The target is 3-hydroxyacyl-[acyl-carrier-protein] dehydratase FabZ from Nocardia.

Target sequence: MTTPIELLPHRWPLLLLDRVAQVRPGENLHGYLRIKADDPWYADEFPCYLILESWLQAAGVLARWGSDDPDAALLVGRLHDVRLIRPAFAGETVVHRVDIVKAAAGAAICAGVSTVAGEPILQIGQAVVSLRGGTR

Starting minibinder sequence: MTLEEFKKLSKDEQVLVVIKVFNKVPNNEKAIDFAPVLISKLNAINEAIKEGKAEEAVELIKETEELVKEIKQ

In silico complex, binder last:
């Protein structure tokens, strides 16, 4: 079930991903984020652009899977067809699905969705991501 | 806030200042359109705080405040 999210360079309060599971290297994974009422980002709802960041962190785990440089920085190039359906609220678990649609030369085109209880809350038609060698 | 006020805060307190600024971003389609730049600024501010670069952090926070105003329009 759980894979090490320590592959990400993020730490609190910017680590917005609790765990990943069902990892198919080079293909797809699922990421999980439980929304808590005491989260420093939470007021009446969890910010939707941070749901997108959480999805991107899951994409970062997938992109780093099997990488020679676990500290490589994830660079987000271009986002297309991002659709906000609704925000998330305390008590909900956001489930990200990230698919690598195409990969070449150190970059990947990813797509997917974030859901709560099986219902989409955010859709990502295309996210171009690449890894750049990092030292921290 | 001023640079001198910011420098007196602990790193944890500095992060709370950043969270307050970012919590002013509305949950709308414009915020999604600006998400890449918002995320980039958030990460840059976090790195500046971690590295003790208070002047850089304050400048980025001010840039973010202006961006939030643009998103709210």
């Amino acid at each position: 079930m759980t894979t090490p999210i320590e592959l990400l360079p993020h730490r609190w309060p910017l680590l917005l991903l609790d765990r990943v599971a069902q990892v198919r290297p080079g293909e797809n994974l699922h990421g999980y984020l439980r929304i808590k009422a005491d989260d420093p980002w939470y007021a009446d709802e969890f910010p939707c652009y941070l749901i997108l960041e959480s999805w991107l962190q899951a994409a970062g785990v997938l992109a780093r899977w099997g990488s020679d440089d676990p500290d490589a920085a994830l660079l987000v190039g271009r986002l297309h067809d991002v659709r906000l359906i609704r925000p998330a609220f305390a008590g909900e678990t956001v489930v990200h699905r990230v698919d690598i649609v195409k990969a070449a030369a150190g970059a990947a085109i990813c797509a997917g969705v974030s859901t709560v209880a099986g219902e989409p809350i955010l859709q990502i038609g295309q996210a171009v991501v690449s890894l750049r060698g990092g030292t921290r | 806030m001023t640079l001198e006020e910011f420098k007196k805060l602990s790193k944890d307190e500095q992060v709370l200042v950043v969270i307050k600024v970012f919590n002013k971003v509305p949950n709308n389609e414009k915020a999604i359109d600006f998400a890449p730049v918002l995320i980039s600024k958030l990460n840059a501010i976090n790195e500046a705080i971690k590295e003790g670069k208070a002047e850089e952090a304050v400048e980025l926070i001010k840039e973010t405040e202006e961006l939030v105003k643009e998103i709210k329009q």

All structures and binding effects here are model predictions, so experiments might show something different.

## Mutant 1

Problem: What does N27H do in the loop between binder helices 2 and 3?

Solution: It is predicted to impair binding. N27 hydrogen-bonds to the target's E45 and the backbone of C48 while resting against P47. Histidine only grazes E45 and C48, suggesting that its ring cannot reproduce the bonding geometry of the small amide.

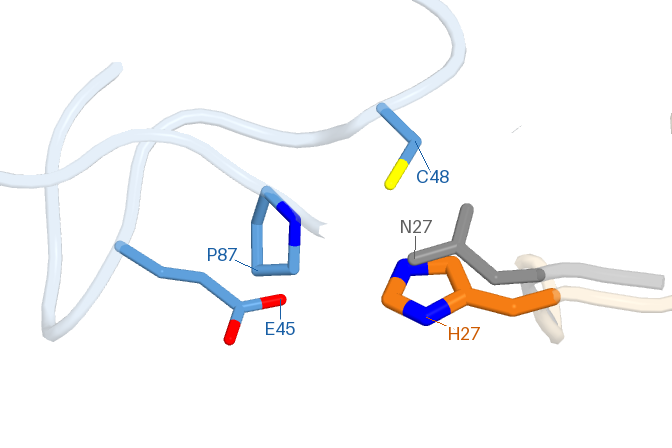
N27H is shown with the old side chain in gray, the new one in orange, and target E45, C48 and P87 in blue. These views use one predicted model apiece and draw its polar contacts as dashes; the text goes by what most predictions agree on, which may be fewer bonds.

## Mutant 2

Problem: How does N27M/E29I/N46F fare, with hydrophobic groups in the loop and helix 3?

Solution: The predicted effect is strongly negative, with no reliable pose. Methionine cannot supply N27's hydrogen bonds, a plausible cause. However, E29 lay near target V82 and L84, and N46 met target L14, so their replacements may contribute.

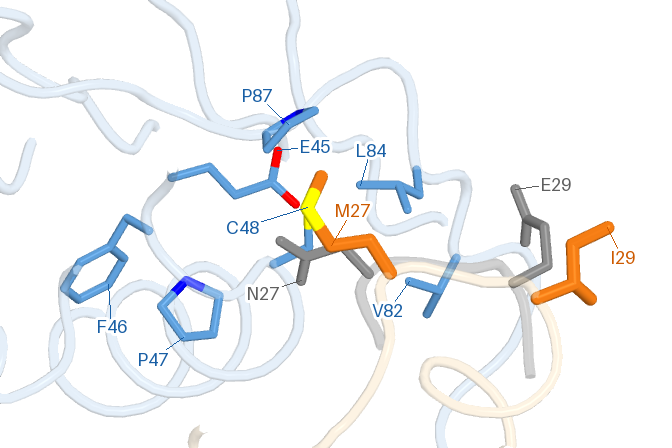
N27M and E29I are overlaid on the earlier pose beside target E45, C48, V82 and L84.

## Mutant 3

Problem: What follows from N27D, which keeps the loop residue's shape but adds charge?

Solution: Binding is predicted to suffer, and the binder's placement becomes uncertain. Aspartate lacks the amide's hydrogen-bond donor and may be repelled by target E45, so shape alone appears insufficient.

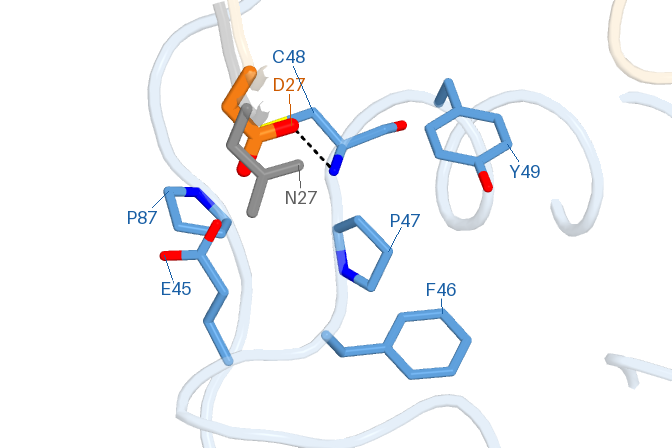
N27D appears with target E45, P47 and C48.

## Mutant 4

Problem: What happens when N27A/L42K shortens the loop side chain and adds charge to helix 3?

Solution: The pair is predicted to impair binding greatly, and no dependable pose emerges. Alanine removes the bonding amide, while lysine replaces a leucine that lay against target L14 and W41. That nonpolar patch probably disfavors a charge, though the two effects are not separated.

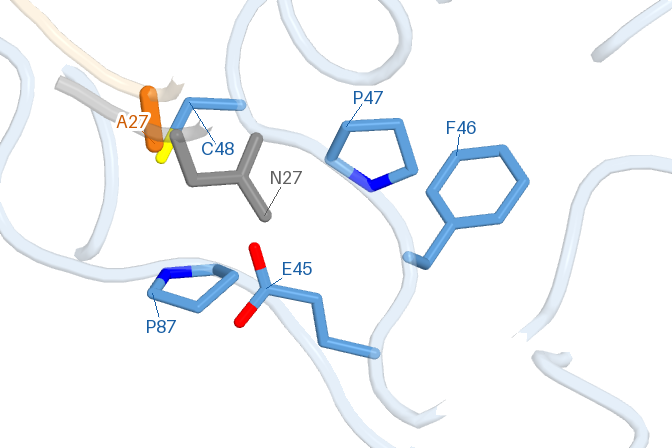
N27A is drawn near target E45, P47 and C48.

## Mutant 5

Problem: F22W/V25F/N46I alters helix 2, the loop and helix 3, respectively. What does the added hydrophobic bulk do?

Solution: Its predicted effect is very negative, leaving the pose unresolved. Binder F22 and V25 both leaned on target Y49, and larger rings may crowd it. The share due to N46I, beside target L14, is unknown.

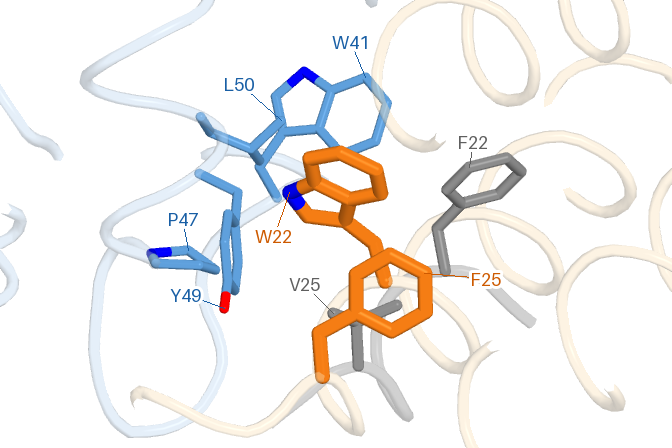
F22W and V25F are shown with target W41, Y49 and L50.

## Mutant 6

Problem: How does I19K/N27W/L38H, spanning the same three segments, affect binding?

Solution: Severe impairment is predicted, without a trustworthy pose. I19 nestled against target P13, P40 and W41, and L38 against target Y49. Making both polar while removing N27's amide offers several possible causes.

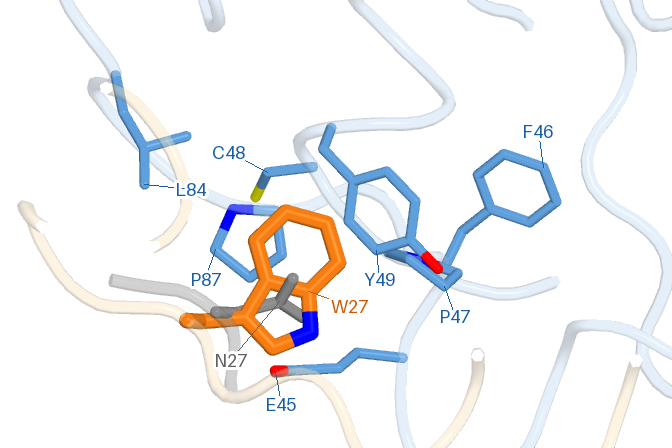
N27W is overlaid on the earlier pose near target E45, C48 and Y49.

## Mutant 7

Problem: What comes of I39Y/L42F/N43L, all in helix 3?

Solution: The predicted effect is positive, and this becomes the parent sequence. Y39 keeps isoleucine's contact with target E53 and adds H10, L56, L74 and V76. F42 retains target L14 and trades W41 for H10, L16 and E53. L43 settles against target P9 and H10, where asparagine made only glancing contacts.

The pose shifts, bringing binder P36 onto target V76 and G77 but breaking F22's backbone hydrogen bond to target Y49. Broader nonpolar packing may explain the gain, though no single substitution can be credited.

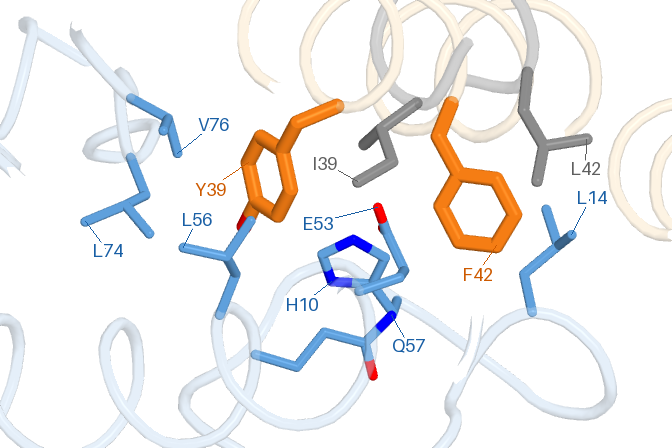
I39Y and L42F appear among target H10, L14, E53, L56 and V76.

## Mutant 8

Problem: What happens when Y39V replaces the new helix 3 tyrosine with a small branched residue?

Solution: It is predicted to improve binding greatly and joins the parent sequence. Of tyrosine's target partners, valine keeps only E53. The binder shifts again: I19 regains target P40, F22 meets target W41, and E29 hydrogen-bonds to the backbone of target L84. The smaller side chain may let the whole binder seat better, outweighing the local contacts it gives up.

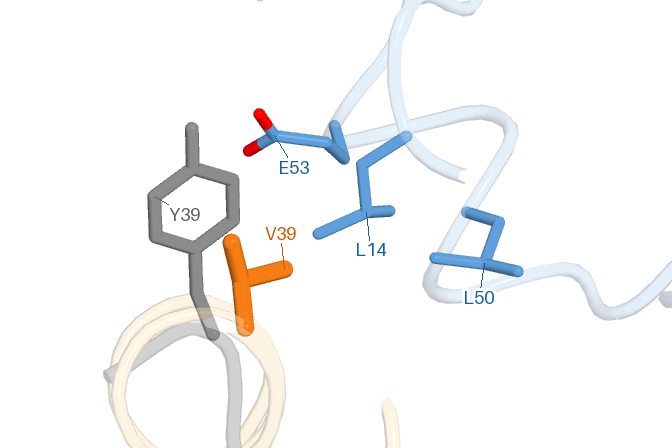
Y39V is shown beside target L14, L50 and E53.

## Mutant 9

Problem: How does helix 3 respond to I32L/A35N?

Solution: The predicted effect is sharply negative, and the binder cannot be placed reliably. I32 fitted against target C48, V82 and L84, and A35 against target Y49. Leucine's different branching may fit poorly, or the larger, polar asparagine may lack room.

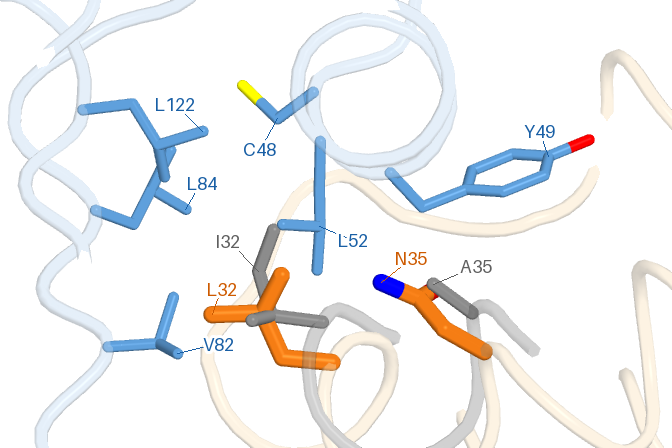
I32L and A35N are overlaid on the earlier pose near target C48, Y49, V82 and L84.

## Mutant 10

Problem: What does E29I/A31G/I32F do near the start of helix 3?

Solution: It is predicted to impair binding severely, with no convincing pose. Isoleucine cannot make E29's hydrogen bond to target L84. Glycine, replacing an alanine that skimmed target Y49, may loosen the helix, and phenylalanine may be too wide for I32's site.

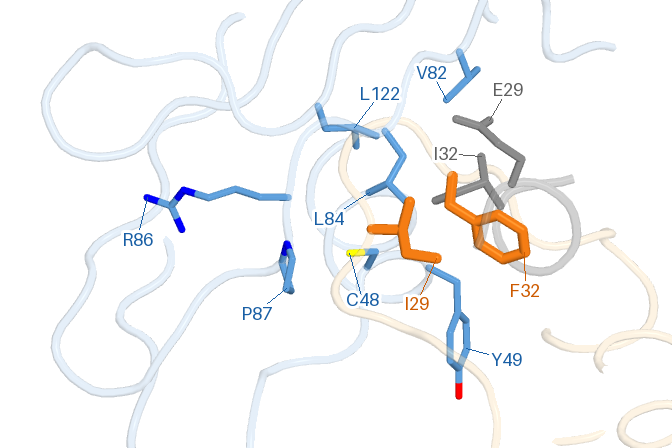
I32F and E29I are overlaid on the earlier pose beside target C48, V82 and L84.

## Mutant 11

Problem: What is the effect of I32M/N46Q, at well-separated points on helix 3?

Solution: Binding is predicted to improve, and both substitutions enter the parent sequence. M32 keeps target C48, V82 and L84 and also reaches Y49, L52 and L122. Q46 hydrogen-bonds to the backbone of target W12, whereas N46 no longer had a steady partner. Binder N23 also gains a hydrogen bond to the backbone of target W41. Longer, flexible side chains may reach better at both sites, but their contributions cannot be separated.

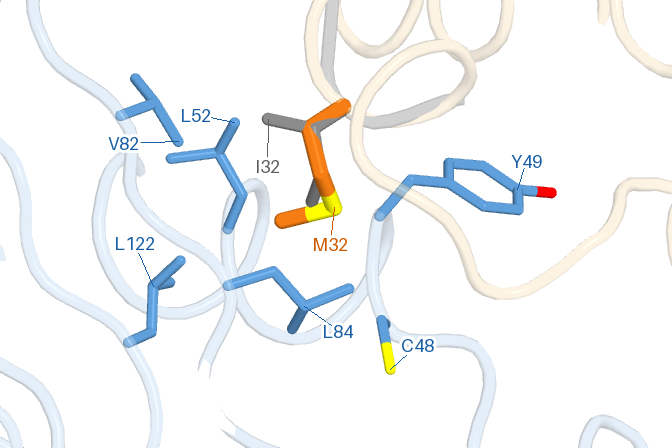
I32M appears among target C48, Y49, L52, V82, L84 and L122.

## Mutant 12

Problem: What follows when L16E/Q46K adds charges to helices 2 and 3?

Solution: A large negative effect is predicted, and the pose is uncertain. Both original residues engaged target W12, L16 through packing and Q46 through its backbone. Glutamate is probably a poor partner for tryptophan, and lysine may not reproduce the amide's bond.

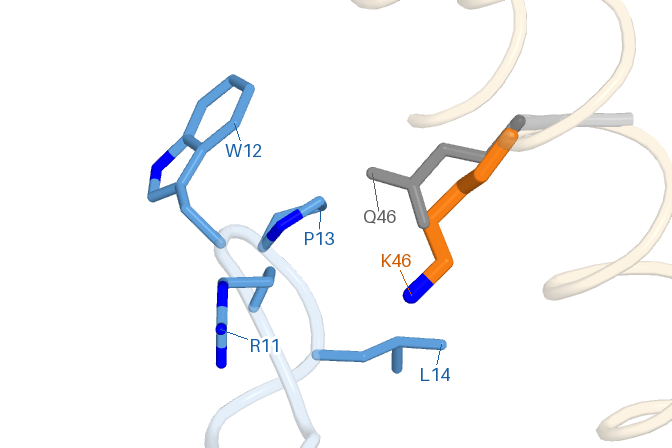
Q46K is overlaid on the earlier pose near target R11, W12, P13 and L14.

## Mutant 13

Problem: F22V/L38W/V39G redistributes bulk across helices 2 and 3. How does it fare?

Solution: The predicted effect is strongly negative. Position 22 moves from target W41 to Y49 and L50, W38 loses leucine's hold on target Y49, and G39 scarcely reaches target E53. The hydrogen bonds from binder N23 and E29 also disappear, suggesting that central packing helps position the polar contacts.

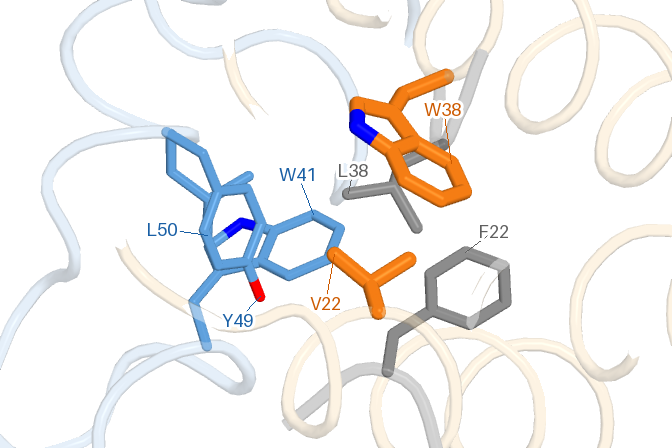
F22V and L38W are drawn with target W41, Y49 and L50.

## Mutant 14

Problem: What does E29D do, keeping the charge in helix 3 on a shorter side chain?

Solution: It is predicted to impair binding greatly. E29 lay against target L84 and bonded to its backbone, whereas aspartate finds no lasting contact. Binder N23 also loses its bond to target W41, and N27 its packing against target P47. Glutamate's reach therefore seems to matter.

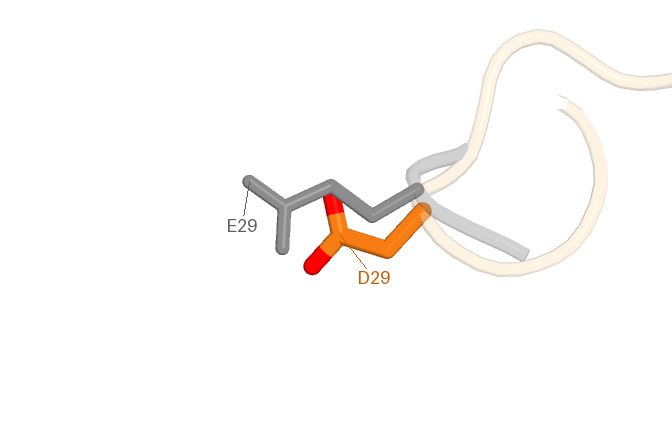
E29D is shown with no target residue close enough to draw.

## Mutant 15

Problem: How does N23L/F42L/L43I, in helices 2 and 3, change binding?

Solution: The predicted effect is very negative, and the binder adopts another pose. Position 23 exchanges its bond to target W41 for contact with E53. Positions 42 and 43 leave the patch around target L14 for P47, with L42 also meeting target Y49 and L50. The original residues may help set the orientation, though none is tested alone.

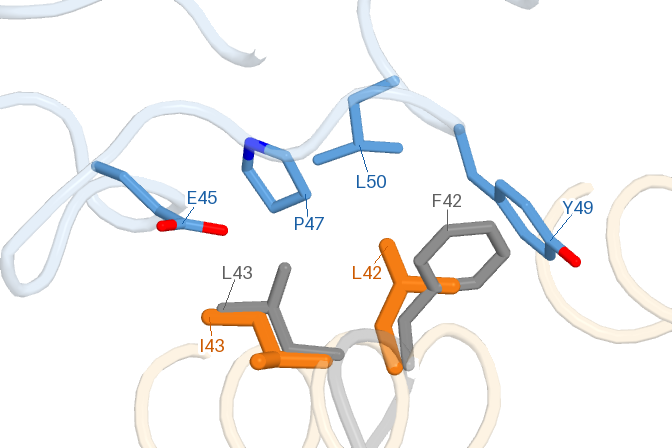
F42L and L43I appear near target P47, Y49 and L50.

## Mutant 16

Problem: What results from F22K/N28D/F42Y, across helix 2, the loop and helix 3?

Solution: Binding is predicted to be much weaker, with no credible pose. Both phenylalanines touched target W41, and burying a charge or hydroxyl there may be costly. N28 only brushed target L84, so its contacts explain little.

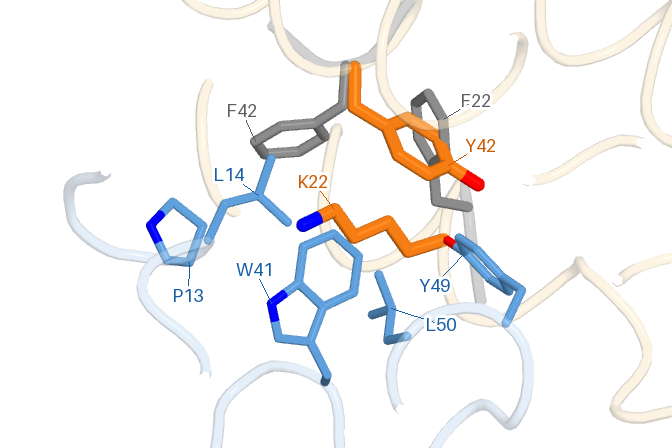
F22K and F42Y are overlaid on the earlier pose beside target P13, L14 and W41.

## Mutant 17

Problem: What happens when F22Q/M32W removes an aromatic residue from helix 2 and adds one to helix 3?

Solution: The mutant is predicted to impair binding severely, and its placement is unresolved. Glutamine gives up the aromatic surface facing target W41. Rigid tryptophan may not fit where methionine lay among target C48, L52, V82 and L122.

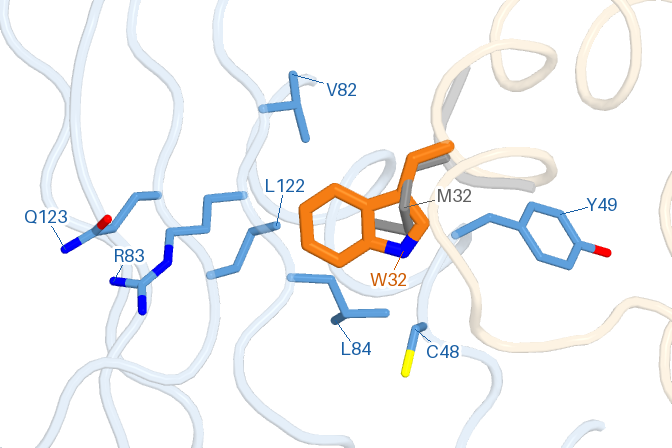
M32W is overlaid on the earlier pose near target C48, V82, L84 and L122.

## Mutant 18

Problem: What does A31T do in helix 3?

Solution: The predicted effect is about neutral, so the parent sequence keeps alanine. Threonine rests against target Y49, which alanine only skimmed, but the added contact brings no clear benefit.

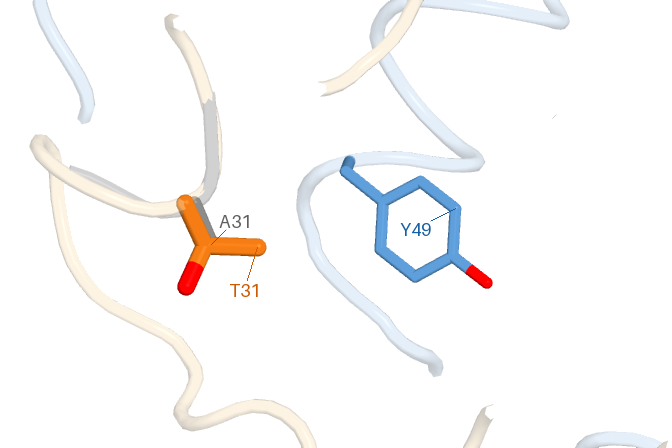
A31T is shown beside target Y49.

## What the predictions favor

The best design carries I32M/I39V/L42F/N43L/N46Q and is predicted to bind far better than the starting minibinder.

Final sequence: MTLEEFKKLSKDEQVLVVIKVFNKVPNNEKAMDFAPVLVSKFLAIQEAIKEGKAEEAVELIKETEELVKEIKQ

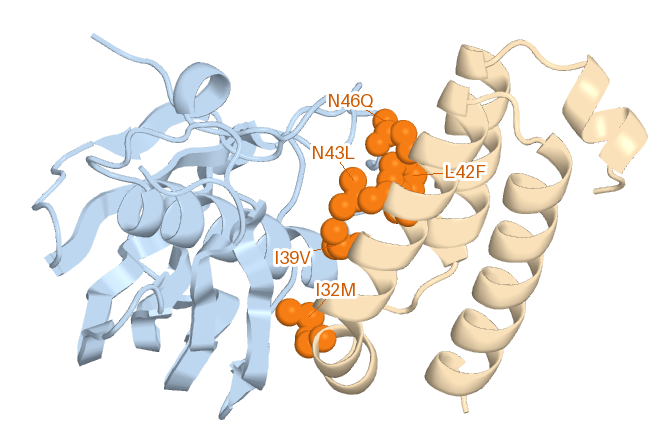
The final complex shows the target in pale blue and the binder in pale orange, with side chains changed from the start as orange spheres.

The predictions favor nonpolar cover for two target patches. Binder V15, L16, I19, F22, F42 and L43 cover the region around target W12, P13, L14 and W41. Binder V25, A35 and L38 meet target Y49, while flexible M32 extends toward target L52, V82, L84 and L122. At binder position 39, compact valine is much preferred to tyrosine.

Around this packing, the predictions favor polar side chains of suitable length and geometry: N27 for target E45 and the C48 backbone, and N23, E29 and Q46 for the backbones of target W41, L84 and W12, respectively. Single substitutions support N27 and E29 most directly, arguing against histidine or aspartate at 27 and aspartate at 29. Combined substitutions suggest, less certainly, avoiding charges on the nonpolar patches, aromatic rings at 32 and glycine in helix 3.